Student: The target is agmatine deiminase from Bacteroidales, and the binder is a 64-residue minibinder.

Target: MITEQDKNKVYFSNLLALSYPSIWKEICEVLAKYNYTAGKLTYTKDYWCRDFMPVQVGSDEFVQFRYDPDYLADLRKYKTNPDDTLKHFTDFDMKVAKSNLAVDGGNMVACRNCKGETWVVMTDKVFAENQEYSKDDVITILEAKLKAKIILLPWAGSYEDKCGHTDGIVNFIDGKSDKPSVMAYYPLYRKEIANKMRKRLDAVFDVHELSFTKDEENNWAYVNLLRTKDFIIVPGLGTDSDHEAMEQIALLYPDYREHIHQVNIAPIVEEYGGAFNCLTWAVKI

Starting design: MSEEEEEERDEREFRRFVREIEEALERGDPEEARAILQRLIRRFRRKGRYTRRIAALSPFIAQQ

Predicted complex (target, then binder):
Amino acid sequence: MITEQDKNKVYFSNLLALSYPSIWKEICEVLAKYNYTAGKLTYTKDYWCRDFMPVQVGSDEFVQFRYDPDYLADLRKYKTNPDDTLKHFTDFDMKVAKSNLAVDGGNMVACRNCKGETWVVMTDKVFAENQEYSKDDVITILEAKLKAKIILLPWAGSYEDKCGHTDGIVNFIDGKSDKPSVMAYYPLYRKEIANKMRKRLDAVFDVHELSFTKDEENNWAYVNLLRTKDFIIVPGLGTDSDHEAMEQIALLYPDYREHIHQVNIAPIVEEYGGAFNCLTWAVKI
Amino acid sequence: MSEEEEEERDEREFRRFVREIEEALERGDPEEARAILQRLIRRFRRKGRYTRRIAALSPFIAQQ
């Protein structure tokens, strides 16, 4: 699975521009500074193209997992069918390998080191999503498809964390050494869950925990940023935490220095529970 | 109230909102469906378990 700093094209569900025209305009203005044109995906039914679009594992190699989120089980007519989007997508050629595993793209965070060794961080909700498979089989298939070692974080359970998505917990910073650096945010989880997350991440990564004067309900969104080769867009929540997030991220991503932007997406985060990583399908073309 | 009782009440209320939205659309009243959706969003705004289910409804209703 390729990492976000190599990606140079960003796609959104076409519904985002329709539902949030002012936010869309701000996003497009940031992208234009880097000569990016925001891509639009058609035949979508929701905003969460990170979750339903295939994940890139090589220059033209992609893996399409089954998009079958349990939280939409009784709302199937409102669920995006990725096949409809893909058959109308003509911007570039993809070699797509399908998998029967149910995996949301937001539960896959790719990290790599200076030697090109790659890890994908996931919550163990993936086992609950694939009970027809043994745990060993799930891991074997994932490691083969993603060309990476799987690092599992504990899932807090459906009552506390329905989605179980890792892209709200951890994000890759850089792989300039053998031990990749990541940022993480988990103080709003129960202490035993947060301690297990920290222990698992510390065993593999150089972990930089985000901290705030106030641990507000949606501060996980700052981890869920958009990153490409050329820029970062950090979610803005309209709170004092916005400033604290920008300061910490600027220190953690020094190669992006003047190329770190913030766009207020509080309505999307508050109402729909997703931020920039969730809203985007980023690729290297 | 126990976590189970709260979850059962929340599920009943959510299903009621979805039913009311679908009934308004069947009557050919997309404006009422959108108004019901806004009440649903406000009711569940701080219930992260429901946000993605609400997000799936919003674009569909806006297109009606």

What is the site like?

Tutor: It is largely loops, with some helical stretches. The target offers aromatic side chains, including Y47, W48, Y71, Y78 and Y272, among acidic ones such as D46, D51, D74 and E217. All the structures and binding effects we discuss are predicted rather than measured. Each design modifies the best one so far, called the template.

Student: What does R46->L + R52->I do to the starting binder?

Tutor: It ranks far lower, with no reliable placement on the target. The binder's loop residue R46 only grazes the target, but R52, on helix 3, lies against target W48, Y71 and C163, forms a salt bridge with D51 and hydrogen-bonds to the Y272 backbone. Isoleucine lacks both the reach and the charge, so R52->I is the likelier cause.

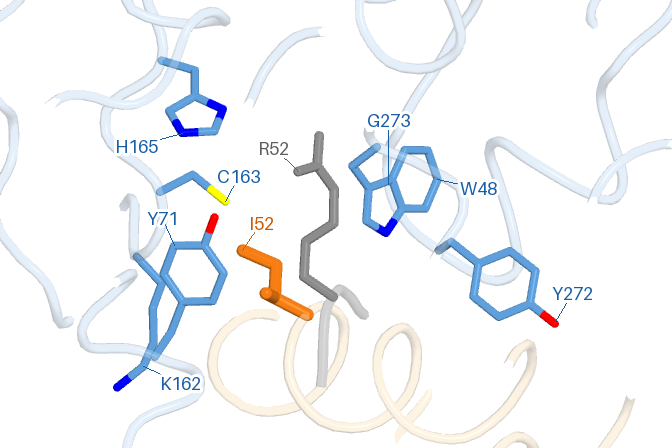
Binder R52->I among target W48, Y71 and Y272, with the old side chain gray, the new one orange and target residues blue. Throughout, dashed lines are the polar contacts of just the one model drawn; the text counts only contacts that most of the models share.

Student: And E22->L + R53->W?

Tutor: By the model, this design is much less likely to bind, and its position is uncertain. In the template, E22 on helix 1 pairs with target K77 and hydrogen-bonds to Y78, while R53 on helix 3 pairs with target D74 and touches Y71 and L75. Both replacements remove a complementary charge, so either could be responsible.

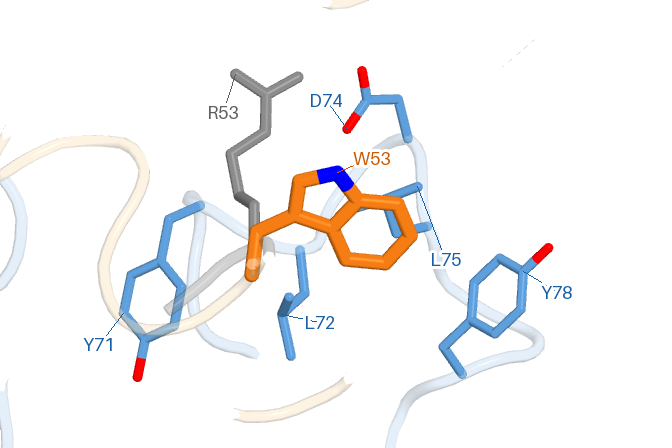
Binder R53->W, overlaid on the template's pose, near target Y71, D74 and L75.

Student: How about R45->E + R52->Q?

Tutor: A much weaker binder is expected, with no dependable pose. Glutamine can hydrogen-bond, but cannot reproduce R52's salt bridge to target D51. The binder's loop residue R45 skims target E270 and E271, where a glutamate might add repulsion.

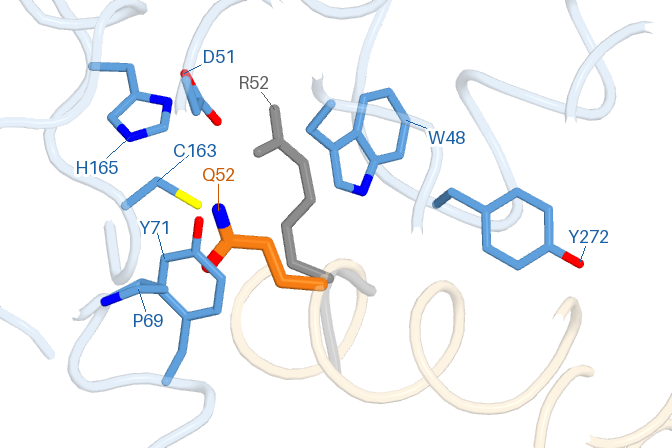
Binder R52->Q, overlaid on the template's pose, among target W48, D51 and Y71.

Student: What happens with E3->Q + R53->I?

Tutor: It ranks far lower and cannot be placed confidently. Binder E3, on helix 1, rests against target Y159, which the similarly shaped glutamine could plausibly do too. Suspicion falls more on R53->I, since isoleucine's side chain can neither pair with target D74 nor hydrogen-bond to the Y71 backbone.

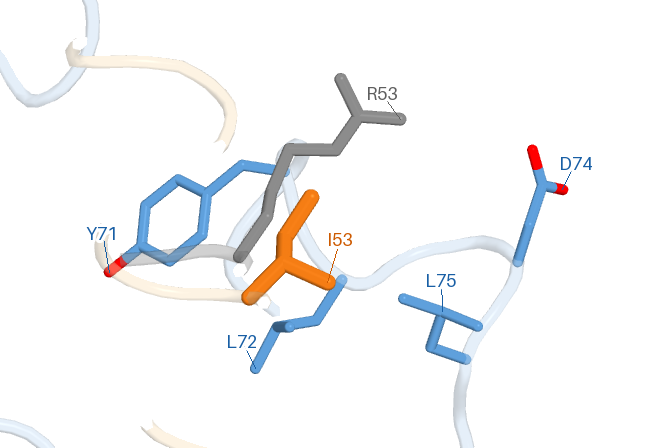
Binder R53->I beside target Y71, L72, D74 and L75.

Student: And G48->R + P59->A?

Tutor: This design is far more likely to bind, by the model, and becomes the template. Both mutations lie on helix 3. Binder G48 has no steady contact, whereas arginine brushes target L188, E217 and W220. Binder A59 keeps proline's contact with target Y47 but loses L15. Elsewhere, binder A55 gains target Y47 and binder Q63 gains L15, while binder R53 and A56 stop packing against Y71 and L72, respectively. Glycine and proline both tend to destabilize helices, so a steadier helix 3 may explain the gain, though neither mutation is isolated.

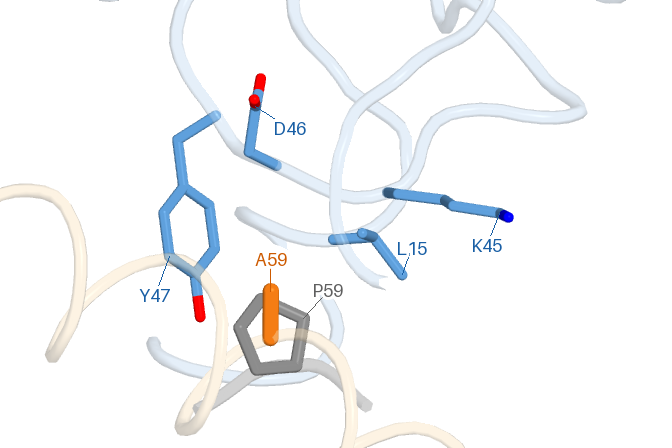
Binder P59->A near target L15, K45, D46 and Y47.

Student: What does I41->V + R46->G do on that template?

Tutor: The ranking is about the same, so neither mutation is kept. On binder helix 2, valine touches target E271 just as isoleucine does. Binder position 46 goes from no steady contact to a glancing one with target E217. That R46 seems dispensable supports blaming R52->I earlier.

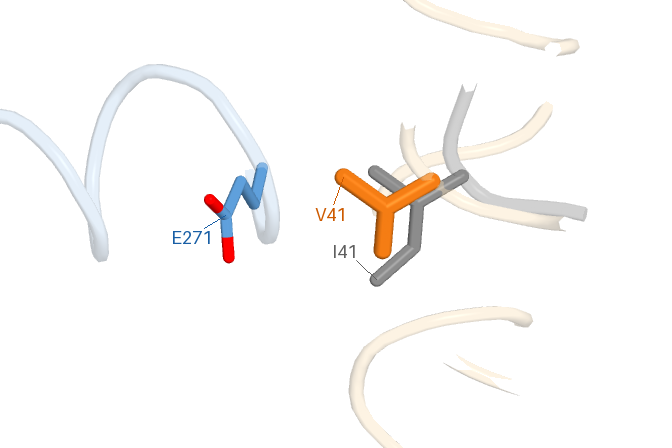
Binder I41->V next to target E271.

Student: How does A55->D + Q63->Y fare?

Tutor: It is expected to be a far weaker binder, and no trustworthy pose emerges. Binder A55 nestles among target Y47, W48 and Y272, where burying a negative charge is probably costly. Farther along helix 3, Q63 touches target L15, and a bulky tyrosine there may also contribute.

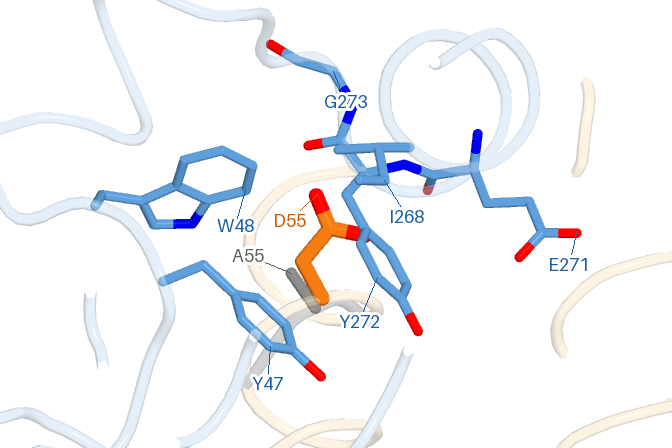
Binder A55->D, overlaid on the template's pose, among target Y47, W48 and Y272.

Student: And A56->K + A62->R?

Tutor: Binding is much less likely, by the model, which finds no convincing placement. On helix 3, A56 lightly touches target K45, L72 and Y78, and A62 rests on target L18. Long, charged side chains may crowd these largely hydrophobic spots.

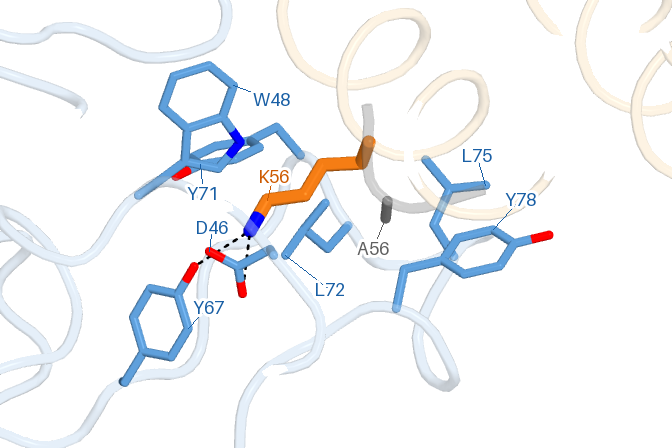
Binder A56->K near target W48, L72, L75 and Y78.

Student: What about F14->D + E22->L?

Tutor: That design ranks far lower, with its pose unresolved. Both mutations alter helix 1's contacts: F14 lies against target L75, and E22 engages target K77 and Y78. Offering a charge to the leucine and a hydrocarbon to the lysine plausibly mismatches both.

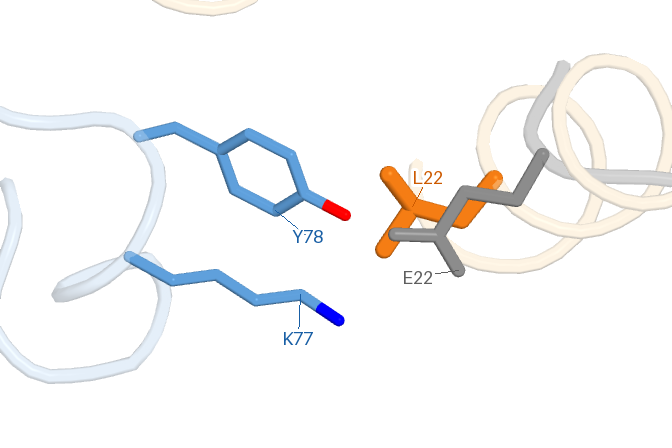
Binder E22->L beside target K77 and Y78.

Student: What comes of R49->W + T51->R?

Tutor: Expected binding is essentially unchanged, and the template stays. On helix 3, position 49 trades target Y159 for Y71 and K162. Binder R51 keeps threonine's contacts with target E271, Y272 and G273, adding a salt bridge to E217 and hydrogen bonds to N218 and the E270 backbone. The added contacts bring no clear benefit, perhaps because ordering a flexible side chain and stripping away its water offsets them.

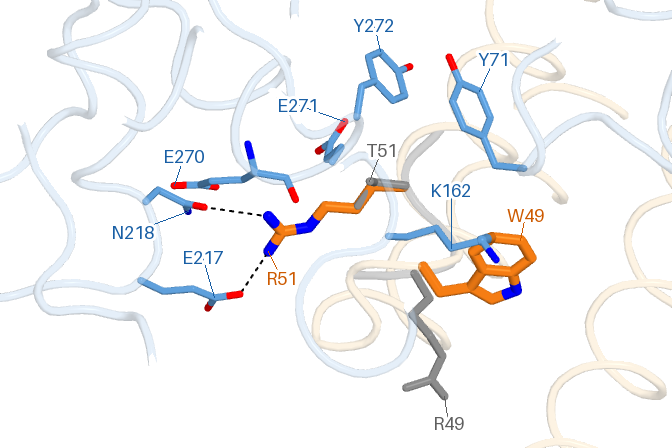
Binder R49->W + T51->R with target Y71, K162, E217, N218 and E270.

Student: And A55->S + F60->H?

Tutor: This is expected to be a stronger binder, and it becomes the template, retaining R48 and A59. Binder S55 keeps alanine's packing against target Y47, W48 and Y272 while adding hydrogen bonds to D46 and W48. Binder H60, also on helix 3, touches target Y78 as phenylalanine does. Meanwhile, binder R48 gains a salt bridge to target E217, and binder S58 and the A59 backbone hydrogen-bond to target Y47. A small, neutral hydroxyl may suit a pocket where aspartate's charge would not, although H60 could share the credit.

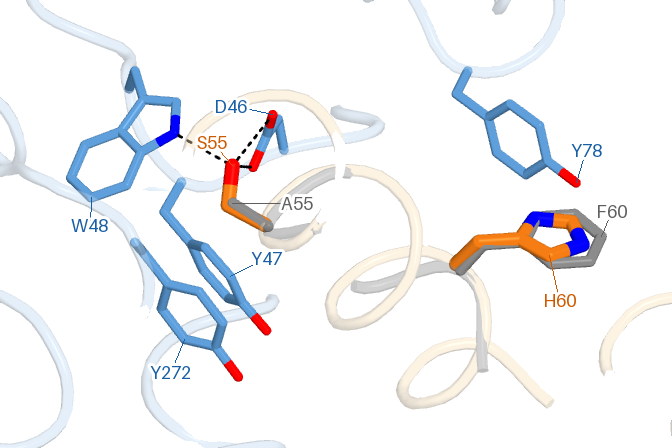
Binder A55->S + F60->H with target D46, Y47, W48, Y78 and Y272.

Student: How does Y50->I + I54->V compare?

Tutor: It ranks lower than the new template. On helix 3, neither residue at position 50 steadily contacts the target, and V54 still touches target Y272. Binder R48 loses its salt bridge to target E217, but other contacts appear, so the interface offers no clear explanation. Y50 might help support the binder's own fold.

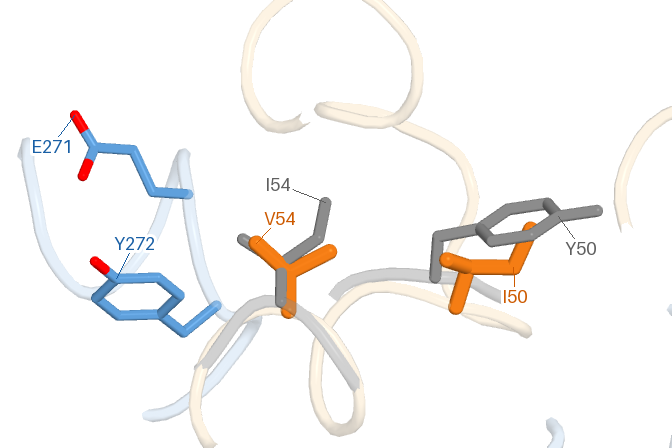
Binder Y50->I + I54->V with target E271 and Y272.

Student: What about T51->L + I54->V?

Tutor: By the model, it is about as likely to bind, so the template stands. Leucine keeps threonine's contacts with target E271, Y272 and G273, and valine keeps Y272. Since I54->V is tolerated here, Y50->I looks the likelier cause of the previous drop.

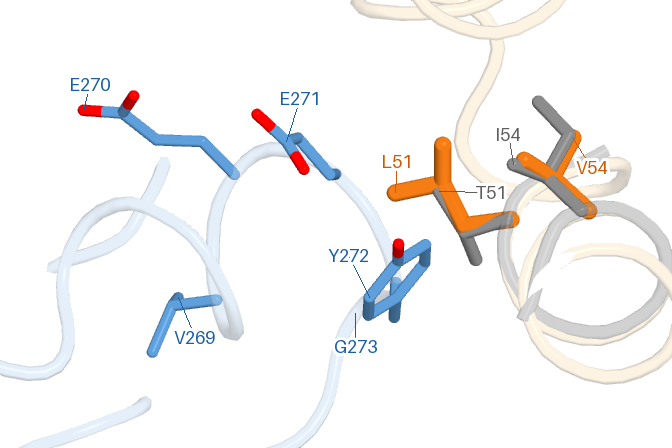
Binder T51->L + I54->V beside target E271, Y272 and G273.

Student: And T51->V + R53->N?

Tutor: A weaker binder is expected. Valine preserves threonine's contacts, while asparagine still touches target L75 but loses the salt bridge to D74. Binder F14 and R49 also lose target L75 and Y159, respectively. Every replacement of R53 has come with a decline, suggesting that its charge and reach matter, though each has a companion mutation.

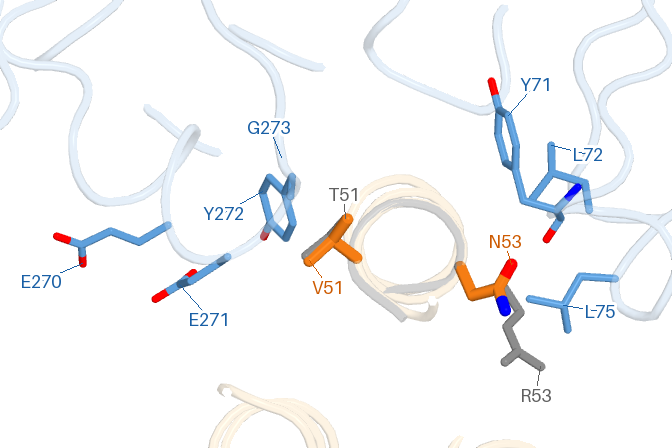
Binder T51->V + R53->N with target Y71, L75, E271 and Y272.

Student: What does F14->D + A62->I do?

Tutor: It ranks far lower, without a credible pose. In this template, binder A62 only skims target L18 and S19, whereas binder F14 sits against target L75. Both designs containing F14->D fall sharply, which points toward that hydrophobic contact, but so do both that enlarge A62.

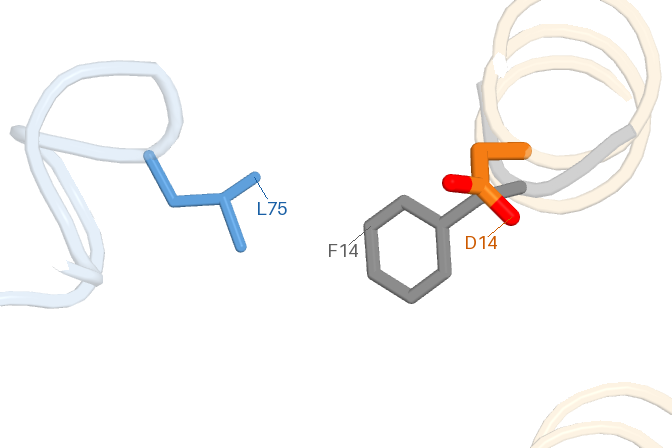
Binder F14->D, overlaid on the template's pose, beside target L75.

Student: Which design is best overall?

Tutor: The one carrying G48->R + A55->S + P59->A + F60->H. It ranks far higher than the start, and its interface is predicted with confidence.

Its sequence: MSEEEEEERDEREFRRFVREIEEALERGDPEEARAILQRLIRRFRRKRRYTRRISALSAHIAQQ

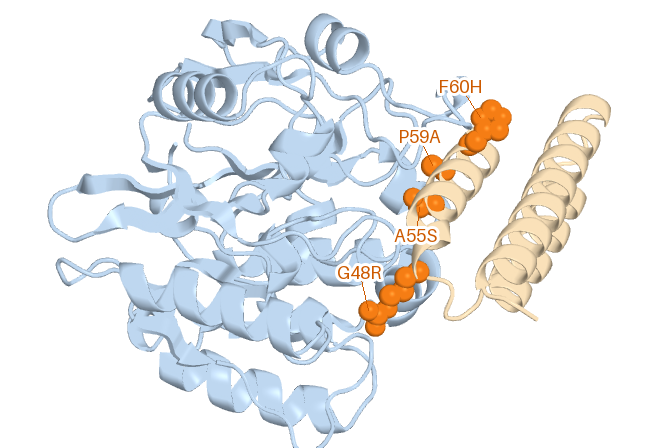
The whole final complex, with the target pale blue, the binder pale orange and side chains that differ from the start as orange spheres.

Student: So what does this target want from a binder?

Tutor: The predictions favor a helix 3 that carries most of the interface, with arginine at 48 and alanine at 59 in place of glycine and proline. Binder R48, R52 and R53 meet the target's acidic E217, D51 and D74, respectively. Binder position 55 appears to suit a small, uncharged side chain, with serine bonding to target D46 and W48, while binder S58 bonds to target Y47 and Y272 and binder H60 rests on Y78. On helix 1, they favor hydrophobic F14 against target L75 and acidic E22 beside target K77.

Binder positions 41, 46, 49, 51 and 54 seem more forgiving. With the caution that all the mutations come in pairs, the predictions argue against replacing binder R52, R53 or Y50, putting aspartate at 14 or 55, removing the charge at 22, or enlarging the alanines at 56 and 62.